The target is small ribosomal subunit protein bS16 from a Candidatus Acetothermia bacterium.

Target sequence: MAAKIRLKKVGRKGQASYRVVVLDGRKPRDAKVVDDLGFYDPKTDPATYEVKNDAALKWLMDGAKATSAVRDILSRAGVMAAWDAAKREQVASKGK

Starting nanobody, numbered sequentially along the chain: EVQLVESGGGLVQAGGSLRLSCVASGIISDNNVLAWYRQPPGNERDWVATIYRRATIYADSVKGRFTVSRDNAKNTLYLQMNSLEPEDTATYYCWDRDRRIWGQGTLVTVSS

This is the structural model for those sequences.
């Protein structure tokens, strides 16, 4: 089971802010946070992104699955584009 | 016990270029997450760039001007800095995320 990267709500209702967390994919009901990649606050203008991009890149490159909300956040830092480019290059080198 | 030693900092005019080096005393490989951070005078340490395997990512403030790379045979991480601006003045640190170690830093001063 691949690890999952998702948002974890940490604010009160109506005052939502989020941590970006990595969950073990083996037992979703009992999933344990295995890494905390940082903080996202959509209420500020502009929205606040305090994400550990080096950690996020490593998890994605190692096979973690990001939710669509997390992919949007990571795309702003260029993490998703770098991940996609690296995967495309790796496939090309194997195919010769 | 692995140490990181940065070098290549100095004084440079705005618009100029510098290349920083970070030599590791241990083996680095494509499986290491390596990064550059910088600390402007009187401020906190800010992320600059990361390299993992063949993927690189950059802070918005340096994108298009800075290039991170590595030479695993020399256990060295590089940061090529072009089109330098006074706002790039900082002590630059390399960071090995897997070992959780910092280098000692190299000072870059960009004069207007």
């Amino acid at each position: 089971m691949a690890a999952k990267i998702r948002l974890k709500k940490v604010g009160r209702k109506g005052q939502a802010s989020y941590r970006v967390v990595v969950l073990d994919g083996r037992k979703p009901r009992d999933a344990k946070v295995v890494d905390d990649l940082g903080f996202y606050d959509p209420k500020t203008d502009p929205a606040t992104y305090e994400v550990k991009n080096d950690a996020a890149l490593k998890w994605l490159m190692d096979g973690a699955k990001a939710t669509s909300a997390v992919r949007d956040i990571l795309s702003r830092a260029g993490v998703m584009a770098a991940w996609d480019a690296a995967k495309r290059e790796q496939v090309a080198s194997k195919g010769k | 016990e692995v140490q990181l030693v940065e070098s290549g900092g100095g004084l440079v005019q705005a618009g100029g270029s510098l290349r920083l080096s970070c030599v590791a005393s241990g083996i680095i490989s494509d499986n290491n997450v390596l990064a550059w951070y910088r600390q402007p005078p009187g401020n906190e340490r800010d992320w600059v760039a990361t390299i993992y395997r063949r993927a690189t990512i950059y802070a918005d403030s340096v994108k298009g001007r800075f290039t991170v790379s590595r030479d695993n045979a020399k256990n060295t991480l590089y940061l090529q800095m072009n089109s330098l601006e006074p706002e790039d003045t900082a002590t630059y640190y390399c960071w090995d995320r897997d070992r959780r170690i910092w280098g000692q830093g190299t000072l870059v001063t960009v004069s207007s």

Every structure and binding outcome here comes from computation rather than experiment.

Could you tell me whether Y52F makes the starting nanobody a weaker or a stronger binder?

Result: Weaker, by prediction. In CDR2, Y52 lies against target L57, K58, M61 and D62 and hydrogen-bonds to D62. Phenylalanine keeps the ring but lacks the hydroxyl, and the variant finds no reliable pose, suggesting that this bond helps anchor the binder.

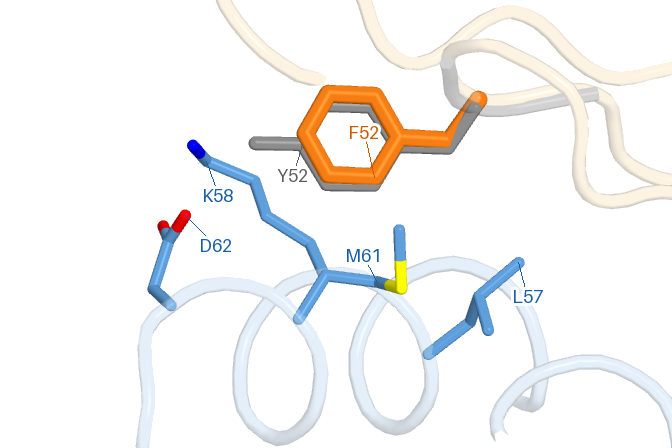
Y52F beside target L57, K58, M61 and D62, with the old side chain gray, the new one orange and the target's residues blue. The close-ups each come from a single predicted structure, whose polar contacts are dashed; the text goes by what most predictions agree on, which may be fewer bonds.

True or false: T50I would outperform the starting design.

Result: True, it is predicted to outperform it and becomes the current lead. In CDR2, T50 touches only target D54, while the larger, nonpolar isoleucine also reaches target N53. Better filling of this space seems to outweigh the costs: binder W47 and I57 lose contact with N53, and binder R97 gives up its salt bridge to target D35 and nears the like-charged target K52.

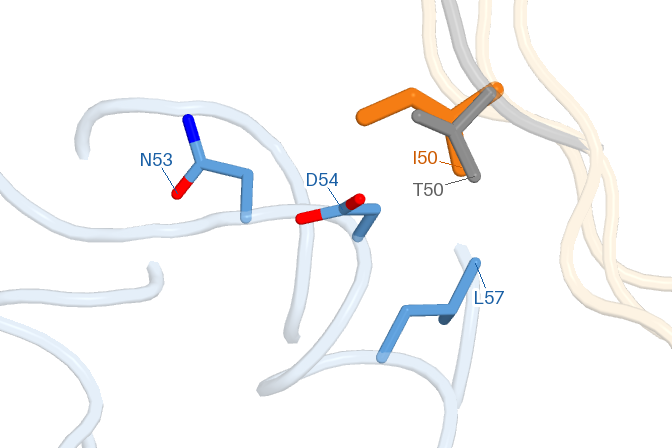
T50I with target N53, D54 and L57.

How does predicted affinity respond to A55Y?

Result: It falls sharply. The binder's A55, in CDR2, nestles against a nonpolar helical patch that includes target L57 and M61. Tyrosine is probably too bulky for this spot, and no convincing complex emerges.

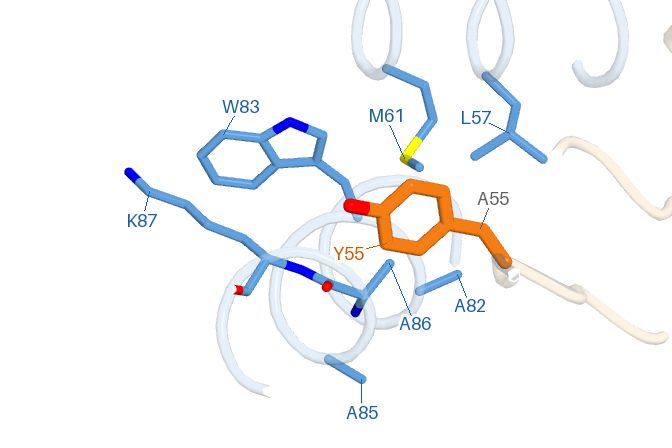
A55Y, laid onto the earlier design's pose, near target L57, M61, A82 and A86.

Would R53F/T56H bind any differently from the current lead?

Result: Yes, far more weakly in the model, with no dependable pose. In CDR2, R53 touches target M61 and forms a salt bridge with target D62, whereas T56 only grazes target A82. Losing the charge pair is a plausible cause, but the two mutations cannot be judged separately.

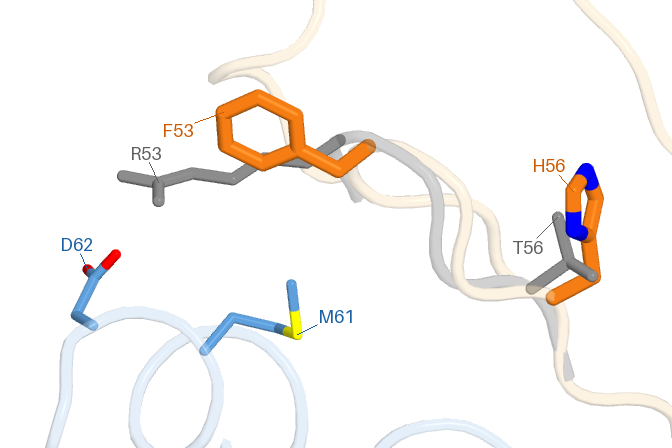
R53F/T56H with target M61 and D62.

How does I50R alter the interaction with the target?

Result: The predicted interaction is greatly diminished. Binder I50 fits against target N53 and D54. Arginine might seem a natural partner for that aspartate, yet the variant has no reliable pose. A long, charged side chain probably cannot be accommodated where a compact one sits.

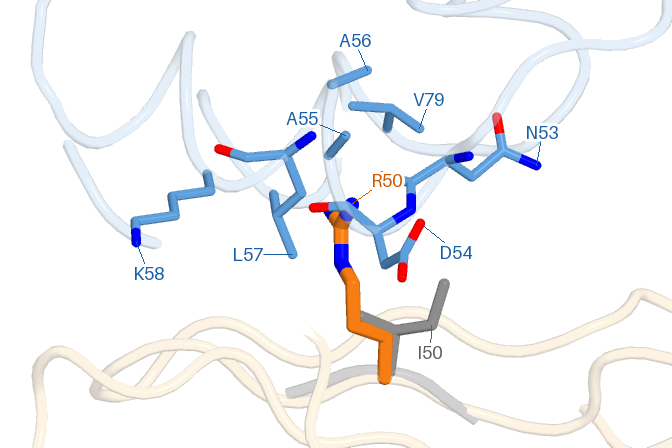
I50R, laid onto the earlier design's pose, near target N53, D54, L57 and K58.

What would you expect from V33D?

Result: Expect much weaker binding. V33, in CDR1, rests against target D54 and K58. Aspartate could in principle pair with the lysine, but it also replaces a nonpolar contact with a negative charge beside D54. That may explain why no credible complex forms.

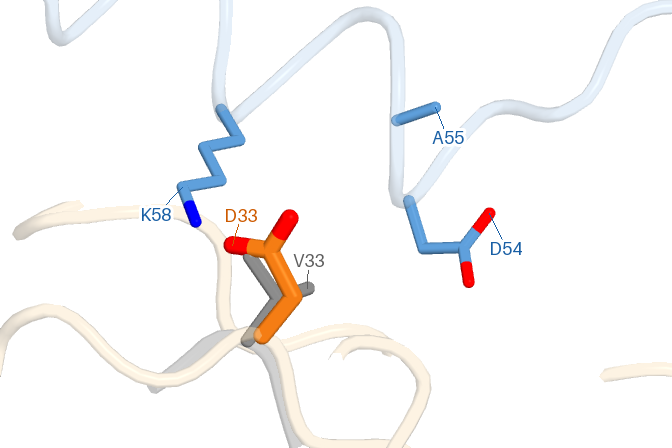
V33D, laid onto the earlier design's pose, with target D54, A55 and K58.

Might Y52F/R97H make the current lead a weaker or a stronger binder?

Result: Much weaker, by prediction, with no trustworthy pose. Binder Y52 again loses the hydroxyl that bonds to target D62. In CDR3, R97 contacts target D54 and A55 and forms a salt bridge with D54, which a shorter, mostly neutral histidine is unlikely to preserve. Y52F alone cost less, so R97H may add to the damage, though that comparison used the starting design.

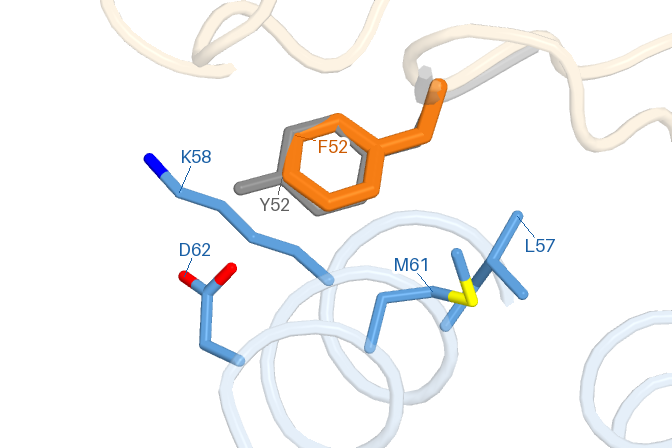
Y52F, laid onto the earlier design's pose, with target L57, K58, M61 and D62.

True or false: I57L/D98S would outperform the current lead.

Result: True, the model favors it, and it becomes the current lead, keeping T50I. In CDR2, I57 touches only target V79, while leucine, branching farther from the backbone, reaches target G78, V79 and A82. In CDR3, D98 loses its salt bridge to target K58, and serine makes no lasting contact. Binder Y52 also loses contact with target L57. The broader nonpolar packing may explain the gain, but neither mutation is tested alone.

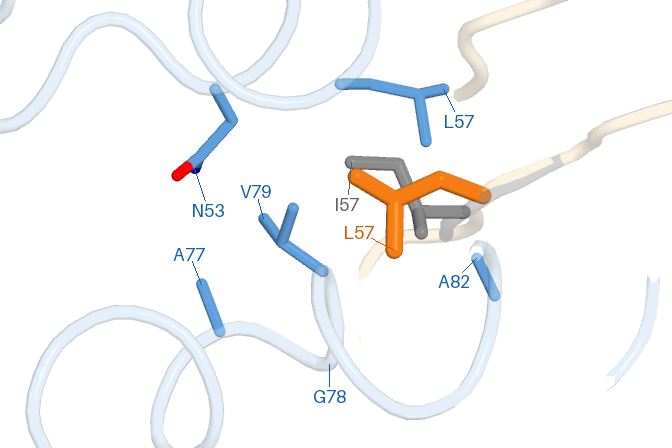
I57L with target N53, L57, G78, V79 and A82.

What happens to predicted affinity with V33A/I50F?

Result: It drops steeply, and no reliable pose remains. Both binder residues lie against target D54, with V33 also touching target K58 and I50 target N53. Alanine may leave a gap and phenylalanine may crowd the helix, so either or both could be responsible.

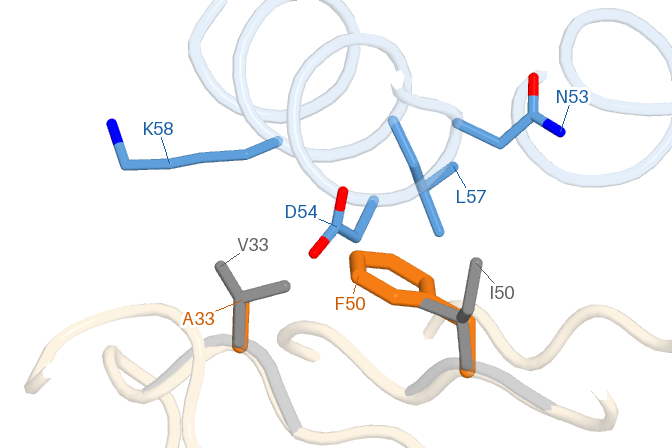
V33A/I50F, laid onto the earlier design's pose, with target N53, D54, L57 and K58.

Would R54K change how the current lead binds?

Result: No, predicted binding is essentially the same, and the mutation is not kept. In CDR2, R54 rests on target Q90, while lysine only brushes target A86, E89, Q90 and S93. Both are long and positive, and this part of the interface appears to accept either.

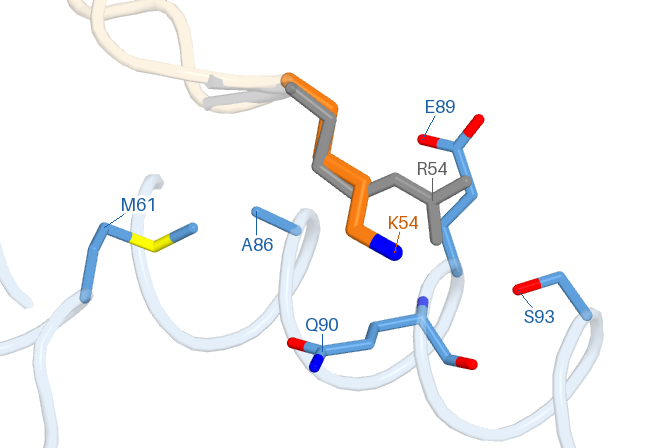
R54K with target M61, A86, E89, Q90 and S93.

State how R97Q affects the interaction.

Result: The computed interaction is greatly diminished. Glutamine still touches target D54 and A55 and removes the like-charge encounter with target K52, but it cannot form the salt bridge to D54. The binder shifts, and its R53 loses the bridge to target D62 as well. The arginine's charge pair seems to hold the wider pose in place, which is worth more than relieving the repulsion.

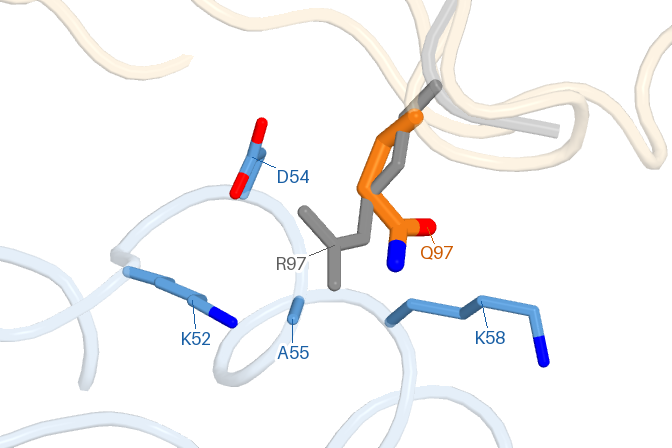
R97Q with target K52, D54, A55 and K58.

What would you expect if R54K/R97Y were applied?

Result: Expect weaker binding. Binder K54 again makes only glancing contacts. Y97 hydrogen-bonds to target D35 and lies against target D54, A55 and K58. In the binder's framework, Y37 gains a hydrogen bond to target D54 and W47 touches target N53. Since R54K alone is neutral, R97Y is the likely cause: the added contacts apparently do not replace the salt bridge to D54.

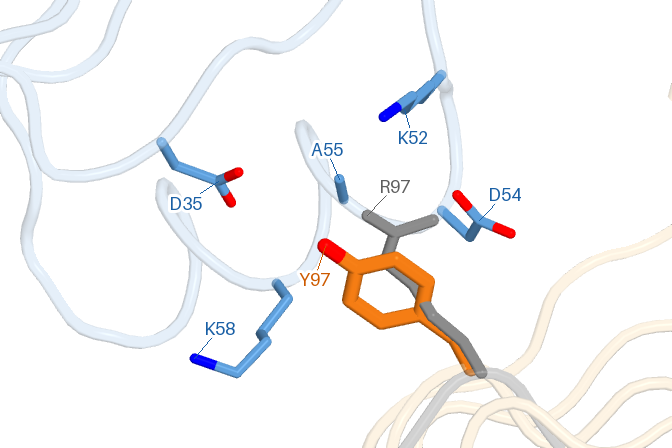
R97Y with target D35, K52, D54, A55 and K58.

Can you say whether I50W gives a weaker or a stronger binder?

Result: A far weaker one is predicted, with no convincing pose. Tryptophan is hydrophobic, like the binder's I50, but much larger. Together with I50R, this suggests that the space beside target N53 and D54 has a firm size limit.

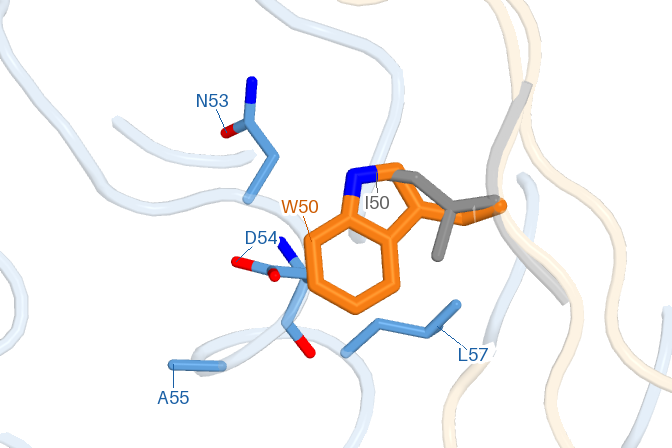
I50W, laid onto the earlier design's pose, with target N53, D54, A55 and L57.

True or false: L57F/R97K would outperform the current lead.

Result: False, it is predicted to underperform badly and lacks a dependable pose. A rigid ring may not fit where binder L57 meets target G78, V79 and A82. Lysine keeps the charge of binder R97 but not its reach or its broad hydrogen-bonding group, so it may pair less well with target D54. The two effects cannot be separated.

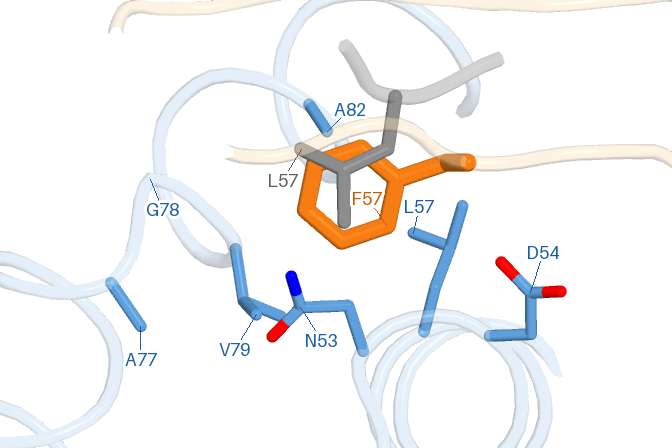
L57F with target N53, L57, G78, V79 and A82.

Describe the change in predicted affinity from L57Y/R97Y.

Result: It falls sharply, and no credible complex forms. The variant gives up both the leucine packing around target V79 and the arginine's bridge to target D54. R97Y still allows a pose when paired with R54K, so an aromatic ring at binder position 57 probably adds a penalty of its own.

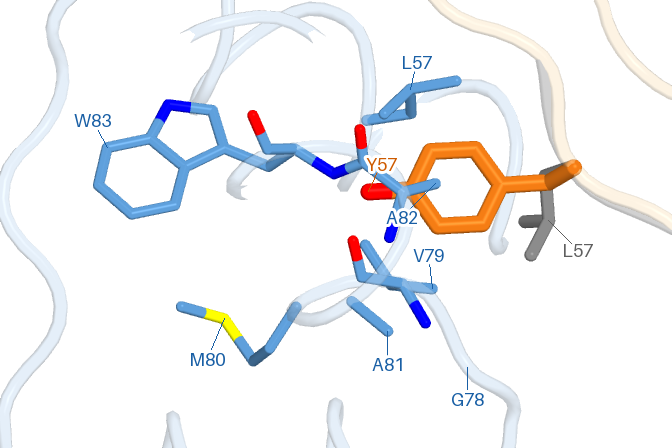
L57Y, laid onto the earlier design's pose, near target L57, G78, V79 and A82.

Would W95Y bind any differently from the current lead?

Result: Yes, more weakly, according to the model. In CDR3, W95 hydrogen-bonds to target D54, while tyrosine only skims that residue. Its hydroxyl can donate a hydrogen bond too, but presumably sits in the wrong place to stand in for the indole NH.

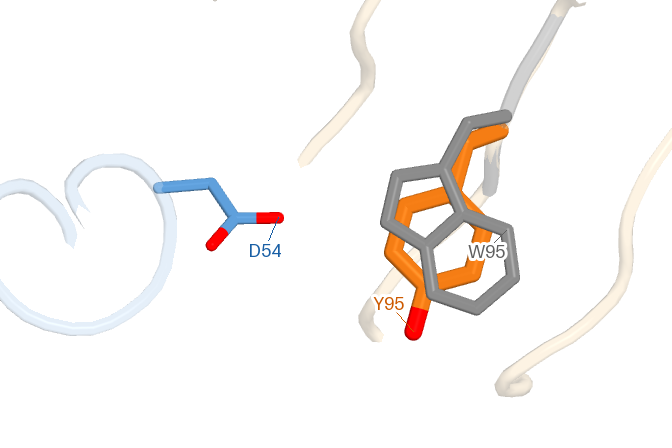
W95Y with target D54.

The best design overall is T50I/I57L/D98S. It is predicted to bind far better than the starting nanobody, and its modelled interface is moderately confident.

Final sequence: EVQLVESGGGLVQAGGSLRLSCVASGIISDNNVLAWYRQPPGNERDWVAIIYRRATLYADSVKGRFTVSRDNAKNTLYLQMNSLEPEDTATYYCWDRSRRIWGQGTLVTVSS

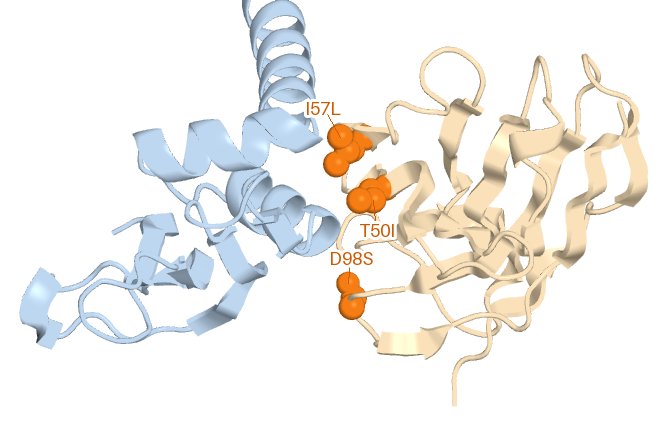
The whole final complex, with the target pale blue, the binder pale orange and the side chains that differ from the start as orange spheres.

The predictions favor a binder that holds two helical aspartates on the target. Target D54 takes a salt bridge from binder R97 and a hydrogen bond from W95, and target D62 takes a salt bridge from binder R53 and a hydrogen bond from Y52. Around these anchors, the predictions favor small to medium nonpolar side chains on the binder: valine at 33, isoleucine at 50, alanine at 55 against target L57 and M61, and probably leucine at 57 against target G78, V79 and A82. Binder position 54 accepts arginine or lysine, and the salt bridge from position 98 appears dispensable.

They disfavor aromatic bulk at binder positions 50, 55 and probably 57, aspartate at 33, arginine at 50, and any mutation that sacrifices a bond to target D54 or D62, even when it adds contacts elsewhere.